The surface this nanobody covers on SdhE, an FAD assembly factor from Rhodobacterales, is mostly helical. It combines a stretch of hydrophobic side chains and histidines in the first part of the chain with a lysine and a tryptophan near the C-terminus.

Target sequence: MHDEMRLRRLHMRAIRRGIKEMDLLLGHFAAARLSSLSPAELDGFETLLAENDHDIHAWATGAQAVPDAYAELMAQLLAHADGVKGSWV

Starting nanobody sequence: QVQLVESGGGLVQAGDSLRLSCAASGRLDSIILLGWFRQAPGKERERVASIWTLSDYTDYADSVKGRFTISRDNAKRTLYLQMNTLKPEDTAVYYCAALDKNYRDYWGQGTQVTVSS

Modelled complex:
């Protein structure tokens, strides 16, 4: 059971980026999935949010290889989103 | 499983205000993001405003910032769009939309807003 205040702060960090596609992708994942993540997965998500937005975007789109540290998390994130809903951007 | 019904559209003059309402029904417990969209004749549908249900954090298209306000009343299951200082270029069919936790979206039938100069 995760601290609700932590989850809300992580959601806010996820949706206040600079790239609208990333706001939707990370924000939706956070709102839908963070409460069900293991403590290790939650820590990994928090670490991912500290990365540069353009790097995360490049990993999510396949423009750059995903670092090993994020491989499983990125796979979960991308499977969850099933692509970007362009109309919502 | 989610039904959205817009109301409040009409014909107004430039400079006027309108408030759109969206009545939501069905399985609303899984809705994470709500929004207003619009489509002018011959143009692509565009996002006007959105609100995250977890935090009530809002975002707006640049063309409406400072003039439009999205809000909601959870008790009434209603989403609002307050549109102030309307311009002819705001003329469009306005749609209410919702995005659930499984990444599925739902759309209303639309309500026409016409702003005459």
């Amino acid at each position: 059971m995760h601290d609700e205040m932590r989850l809300r702060r992580l959601h806010m960090r996820a949706i206040r980026r600079g790239i609208k596609e990333m706001d939707l992708l990370l924000g939706h994942f956070a709102a839908a999935r963070l409460s069900s993540l293991s403590p290790a997965e939650l820590d990994g998500f928090e670490t991912l949010l500290a990365e540069n937005d353009h790097d995360i975007h490049a990993w999510a789109t396949g423009a750059q290889a995903v670092p090993d540290a994020y491989a499983e998390l990125m796979a979960q994130l991308l499977a969850h989103a099933d692509g970007v809903k362009g109309s919502w951007v | 499983q989610v039904q959205l019904v817009e109301s409040g559209g009409g014909l107004v003059q430039a400079g006027d205000s309108l408030r759109l309402s969206c009545a939501a029904s069905g399985r609303l417990d899984s809705i994470i993001l709500l929004g207003w969209f619009r489509q002018a004749p011959g143009k692509e549908r565009e996002r006007v405003a959105s609100i995250w249900t977890l935090s009530d954090y809002t975002d707006y298209a640049d063309s409406v910032k400072g003039r439009f306000t999205i809000s909601r009343d959870n008790a009434k299951r209603t989403l609002y769009l307050q549109m102030n200082t309307l311009k002819p270029e705001d003329t469009a069919v306005y749609y209410c939309a919702a995005l659930d936790k499984n990444y599925r979206d739902y759309w209303g039938q639309g309500t026409q807003v016409t702003v005459s100069s």

All structures and changes in binding described here are computed, not measured. Residues are numbered sequentially along each chain, not by an antibody scheme. Each round modifies the best design so far, initially the starting nanobody.

Round 1 makes the substitution W52I in CDR2, where the tryptophan lies against target H11, I15, L24, G27 and H28. The predicted outcome is a large loss of binding. The variant cannot be placed reliably on the target, so its contacts are unknown. Isoleucine is probably too small to span the surface that the broad indole ring covers.

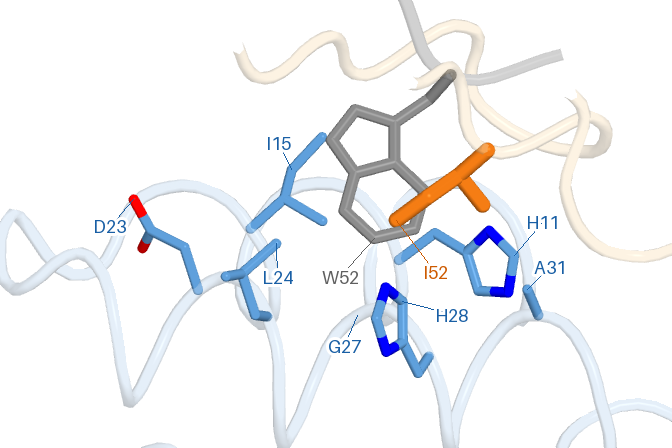
W52I, with the old side chain in gray, the new one in orange, and target residues including H11, I15, L24 and H28 in blue. Here and below, any dashes link polar atoms that lie close in one sampled model; the description keeps to bonds found in a majority of the models.

Round 2 combines Y57R and D105P. Binder Y57, in CDR2, touches target M12, I15 and R16, while D105, in CDR3, meets target K85 and hydrogen-bonds to W88. The pair is a large loss for predicted binding, and no dependable complex emerges. Arginine may be repelled by target R16, and proline may distort CDR3, but the effects cannot be separated.

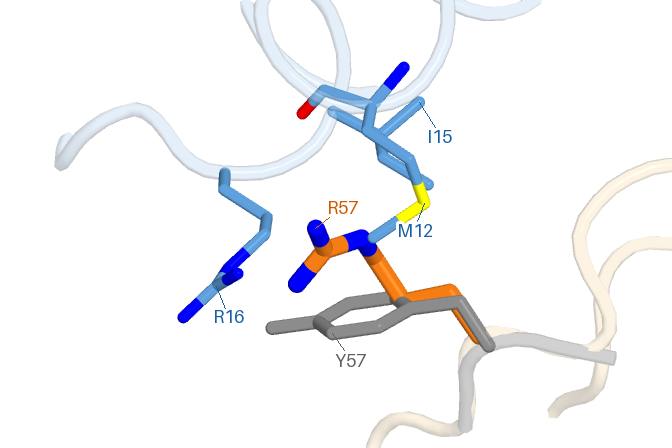
Y57R, overlaid on the earlier design's pose, beside target M12, I15 and R16.

Round 3 tries L33I in CDR1, where the leucine touches target W88. The change seems to do essentially nothing to modelled binding and is not kept. Isoleucine also reaches W88, suggesting that either aliphatic side chain can serve, although binder Y103 no longer packs against target K85 and binder D105 loses its hydrogen bond.

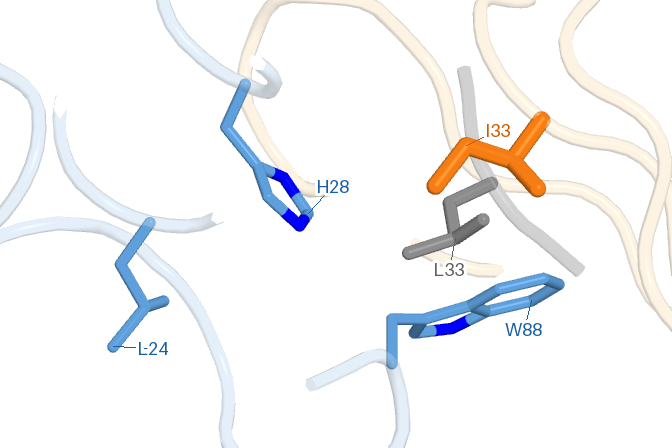
L33I near target L24, H28 and W88.

Round 4 pairs W52I with Y103E. Besides the tryptophan spanning target H11 to H28, this replaces a CDR3 tyrosine that touches target H28, A81 and K85 and hydrogen-bonds to the backbone of G83 and K85. The variant is predicted to engage the target far less strongly than the best design so far. Its position is uncertain, and since W52I alone does similar damage, little can be learned about the glutamate.

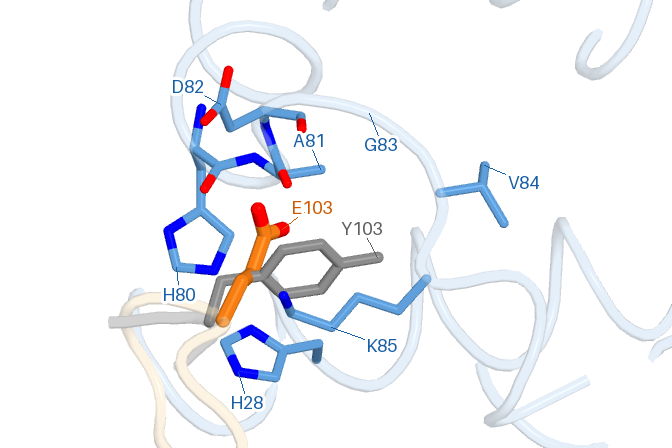
Y103E, overlaid on the earlier design's pose, with target H28 and H80 through K85.

Round 5 makes Y57H, replacing the ring that rests on target M12, I15 and R16. The computed outcome is a loss of binding. Histidine retains M12 and I15 but not R16, so the longer reach of tyrosine probably matters. Elsewhere, the binder gains contacts with target V89 and G83 but loses the hydrogen bond to W88.

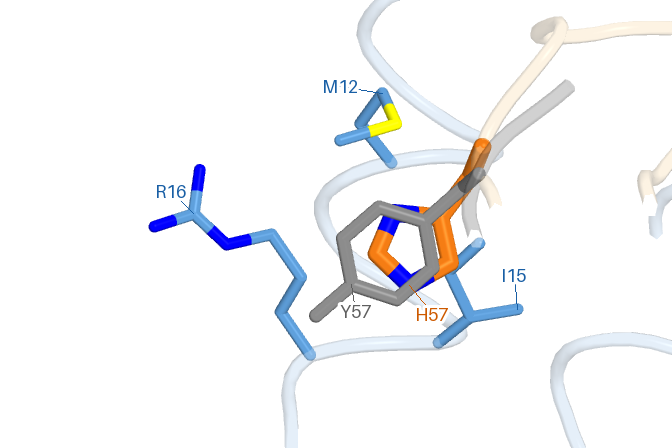
Y57H against target M12, I15 and R16.

Round 6 introduces K101N and Y103L in CDR3. The lysine touches target A32, and the tyrosine bridges target H28 and the segment from A81 to K85. Together they are a large loss for modelled binding. No trustworthy placement results. Removing the tyrosine's side-chain hydrogen bonds may contribute, but neither substitution is tested alone here.

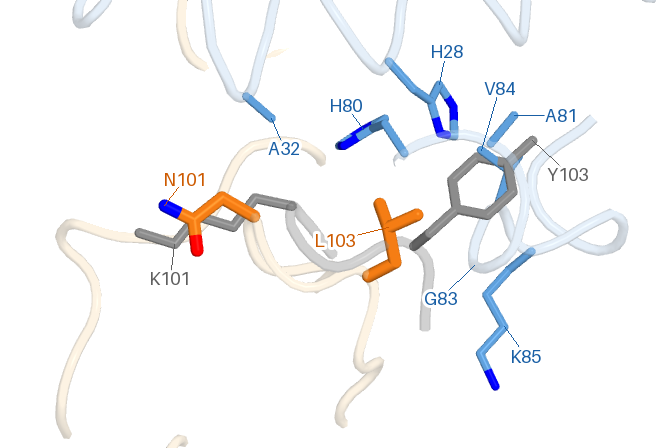
Y103L and K101N among target residues including H28, A32, H80 and K85.

Round 7 tests I32F in CDR1, where the isoleucine sits against target H28, A31 and A32. The change seems to hurt predicted binding badly, leaving no well-defined complex. The two target alanines let the binder approach the helix closely, and there may be no room for a phenyl ring.

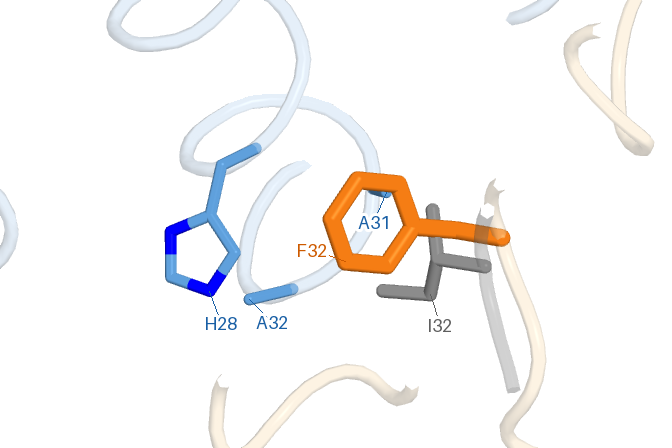
I32F beside target H28, A31 and A32.

Round 8 combines Y57M and D105W, altering the binder's contacts with target M12, I15 and R16 on one side and K85 and W88 on the other. The variant is expected to bind far less strongly than the best design so far. Without a reliable structure, the cause could be the missing tyrosine ring, the exchange of a small acid for a bulky aromatic, or both.

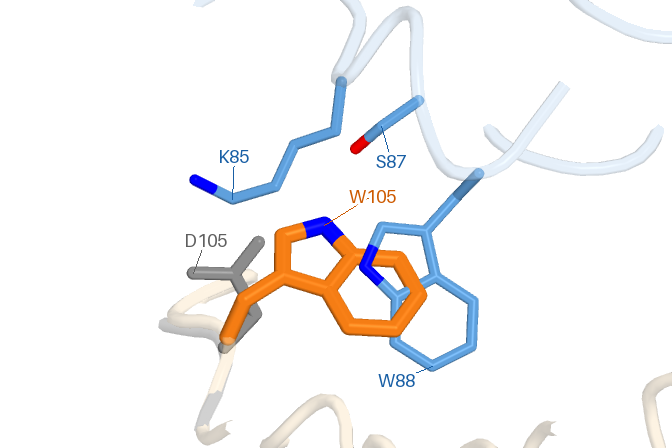
D105W, overlaid on the earlier design's pose, near target K85, S87 and W88.

Round 9 reverses a charge with K101E, at the lysine that touches target A32. The outcome for predicted engagement is a loss. Glutamate still touches A32, and the binder adds contacts with target M12 and G83. However, binder Y103 loses its packing and a backbone hydrogen bond with target K85, and binder D105 its hydrogen bond to target W88. The cost may therefore be indirect, through a shift of CDR3.

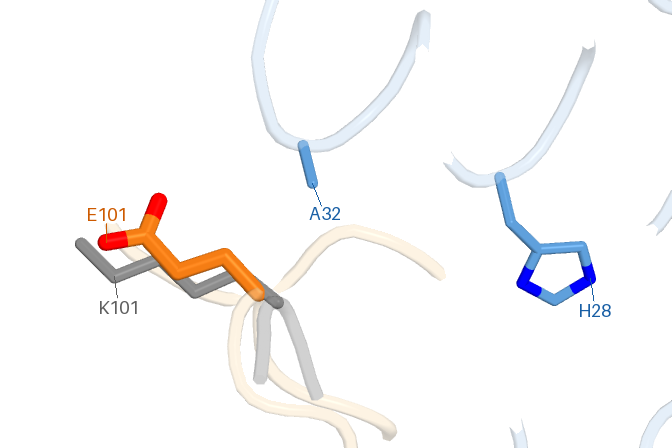
K101E near target H28 and A32.

Round 10 makes L54D and L99D. Binder L54, in CDR2, touches target H11, and L99, in CDR3, touches target H28, K85 and W88. The pair is a large loss for computed binding, with no credible bound arrangement. Burying a carboxylate in place of leucine means stripping away its water, a likely penalty at either site.

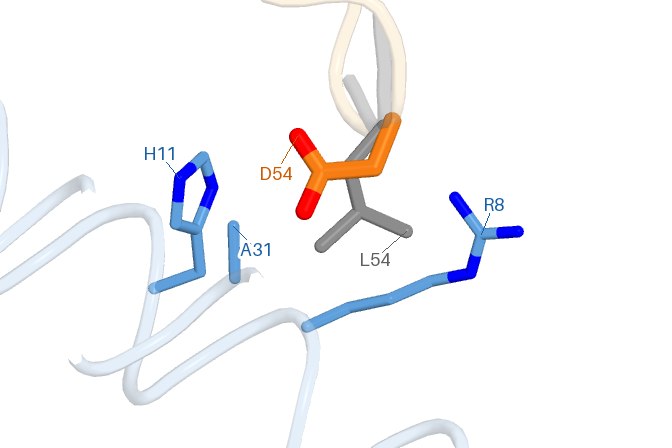
L54D, overlaid on the earlier design's pose, with target R8, H11 and A31.

Round 11 joins S55T to K101N. The CDR2 serine only grazes target H11, M12 and I15, while the lysine touches target A32. The changes seem to hurt modelled binding. Threonine packs against target R8, H11 and M12, and asparagine keeps A32, but the same contacts with target K85 and W88 disappear as with K101E. That resemblance suggests a role for binder position 101 without establishing one.

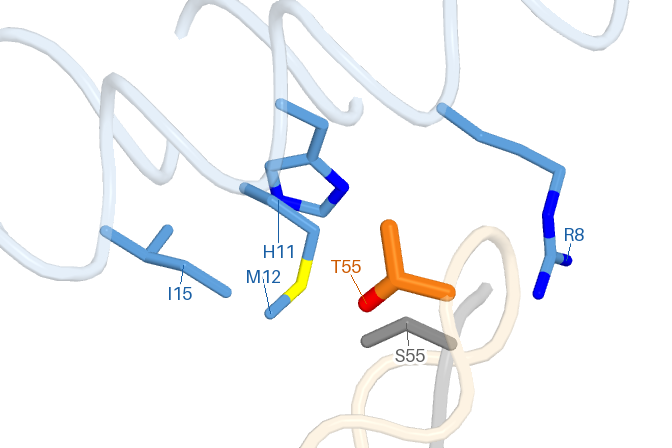
S55T beside target R8, H11, M12 and I15.

Round 12 makes L33M, at the leucine next to target W88. The variant is predicted to engage the target more strongly than the best design so far, and takes its place. Methionine also touches W88, and binder Y103 loses a backbone hydrogen bond to target K85, so the contacts do not explain the gain. A flexible, unbranched chain may simply fit the indole better.

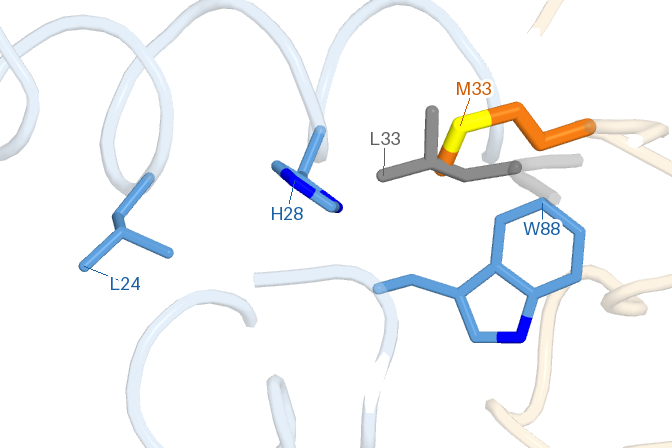
L33M near target L24, H28 and W88.

Round 13 adds Y103L to the M33 design, in which the tyrosine now hydrogen-bonds to target H28 and H80 and packs against both and V84. The predicted outcome is an improvement, and the substitution is kept. Leucine lies against target H80, G83 and V84. Binder R47 gains a hydrogen bond to the backbone of target V89, the backbone of binder L54 bonds to target R8, and binder D105 packs against target K85. A smaller residue may let the nanobody settle differently. Round 6 included the same substitution with L33 and N101 in the binder, so its effect probably depends on context.

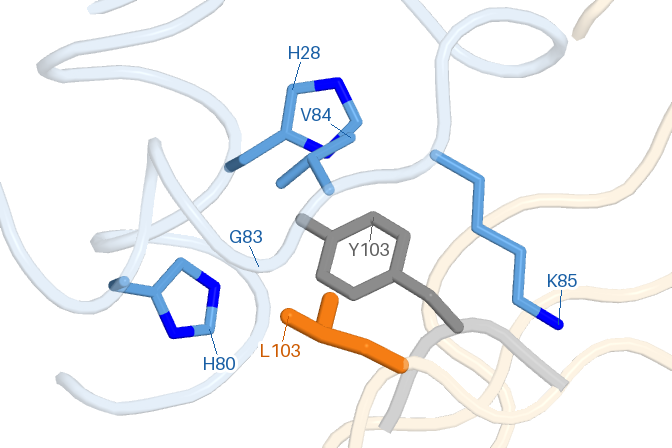
Y103L with target H28, H80, G83, V84 and K85.

Round 14 tries A98F on the design carrying M33 and L103. This CDR3 alanine makes only glancing contact with target W88. A98F is a large loss for predicted binding. Phenylalanine hardly reaches W88 either, and although some contacts form elsewhere, binder I32 parts from target A32 and binder L54 from target R8. The added bulk probably disturbs the neighbouring loops.

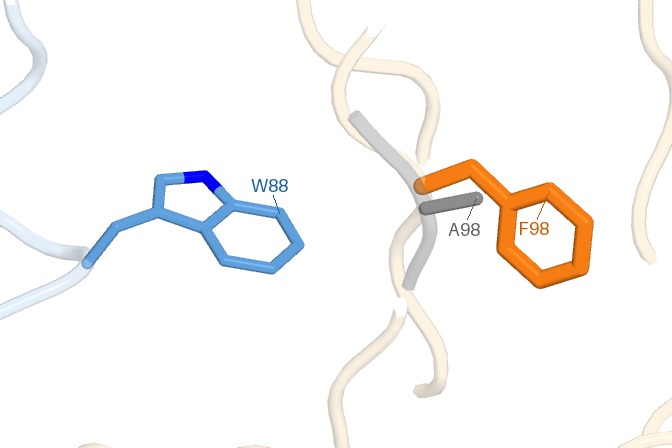
A98F and target W88.

Round 15 makes L99K, at a leucine that now packs only against target W88. The change seems to hurt computed binding severely. Lysine touches target H28 and W88, but binder D105 loses its packing and salt bridge with target K85. A positive charge may be poorly tolerated in this sheltered position near the target's own lysine.

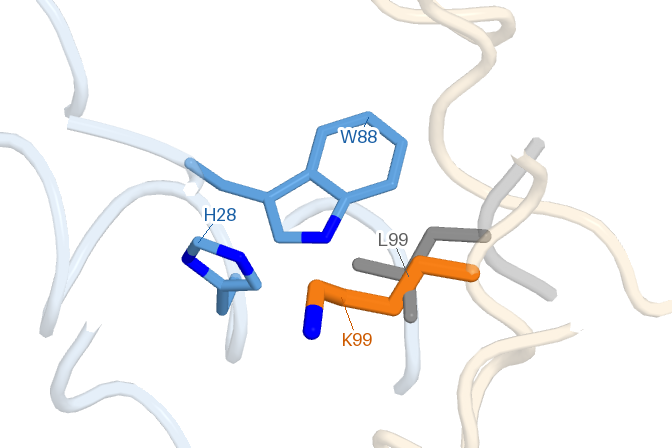
L99K beside target H28 and W88.

Round 16 replaces the same leucine against target W88 through L99Y. The variant is modelled as binding far less strongly than the best design so far. Tyrosine touches target H28, K85 and W88 and hydrogen-bonds to the K85 backbone. Yet binder L54 and S55 lose contacts with target R8, and binder L103 with target V84. The larger ring appears to gain local contacts at the expense of the wider fit.

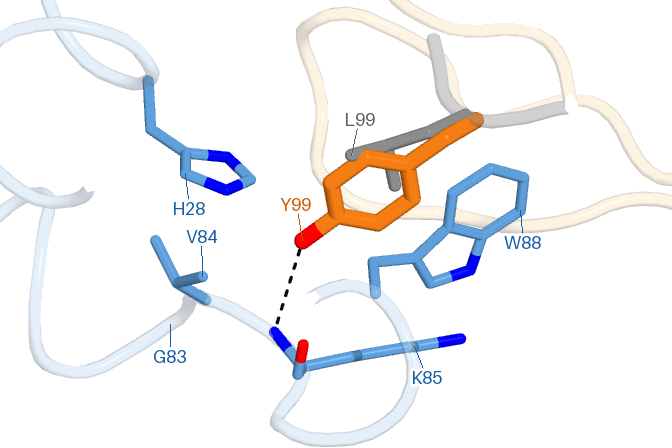
L99Y among target H28, G83, V84, K85 and W88.

Round 17 combines M33I and L103H. The methionine touches target W88, and the leucine touches target H80, G83 and V84. The outcome for predicted engagement is an improvement, and both substitutions are kept. Isoleucine maintains the W88 contact, while histidine preserves the leucine's packing and adds a hydrogen bond to the backbone of target H80. Binder W52 also gains contact with target G27. Histidine plausibly suits a site that offers both packing and an accessible backbone, although this round alone cannot divide the credit.

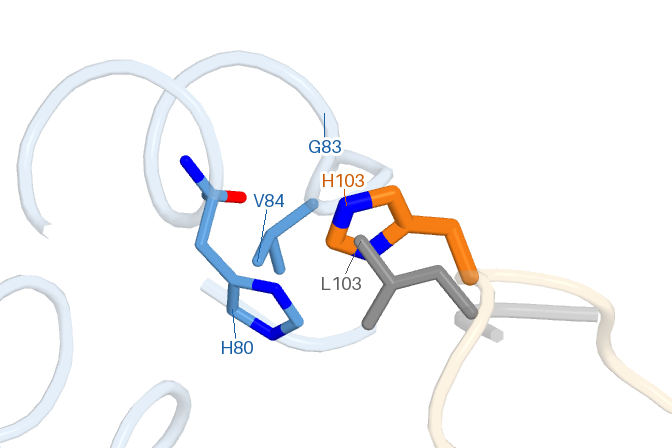
L103H against target H80, G83 and V84.

The best design overall is the one from round 17: QVQLVESGGGLVQAGDSLRLSCAASGRLDSIIILGWFRQAPGKERERVASIWTLSDYTDYADSVKGRFTISRDNAKRTLYLQMNTLKPEDTAVYYCAALDKNHRDYWGQGTQVTVSS

It differs from the starting nanobody by L33I and Y103H and is predicted to bind far better, with a confidently modelled interface. Because L33I alone makes little difference, histidine at position 103 appears important, whether by itself or in concert with I33.

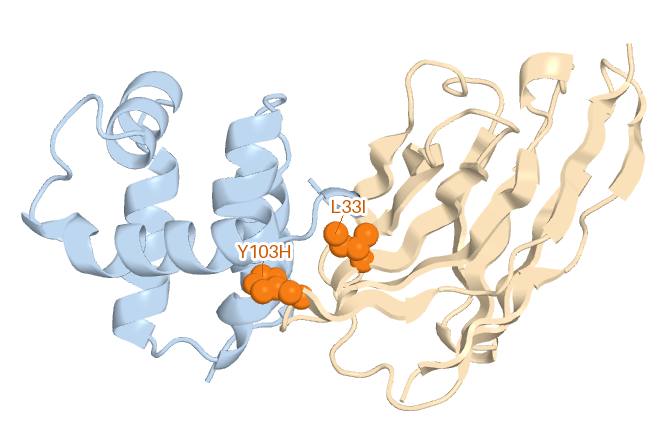
The final complex, with the target in pale blue, the binder in pale orange, and the side chains changed by L33I and Y103H as orange spheres.

The predictions favor a binder that holds two patches at once. On the target surface from L7 to A32, they favor large aromatics at binder positions 52 and 57, flanked by the aliphatic I32 and L54. Polar contacts complete this patch in the final model: binder S55 hydrogen-bonds to target R8 and H11, and binder D56 forms a salt bridge with R8. Lysine remains preferred at binder position 101.

At the other patch, the predictions favor surrounding target W88 with nonpolar side chains: isoleucine or methionine at binder position 33, together with F37, A97 and L99. Binder D105 pairs with target K85 and hydrogen-bonds to W88, while binder position 103 is best served by a medium-sized residue that packs against target H80, G83 and V84, ideally bonding to the backbone as well.

The predictions disfavor shrinking the binder's aromatics at 52 and 57, adding rings at 32, 98 or 99, placing a charge at 99, and reversing the charge at 101. A new local contact appears to be worth little if it unsettles the rest of the interface.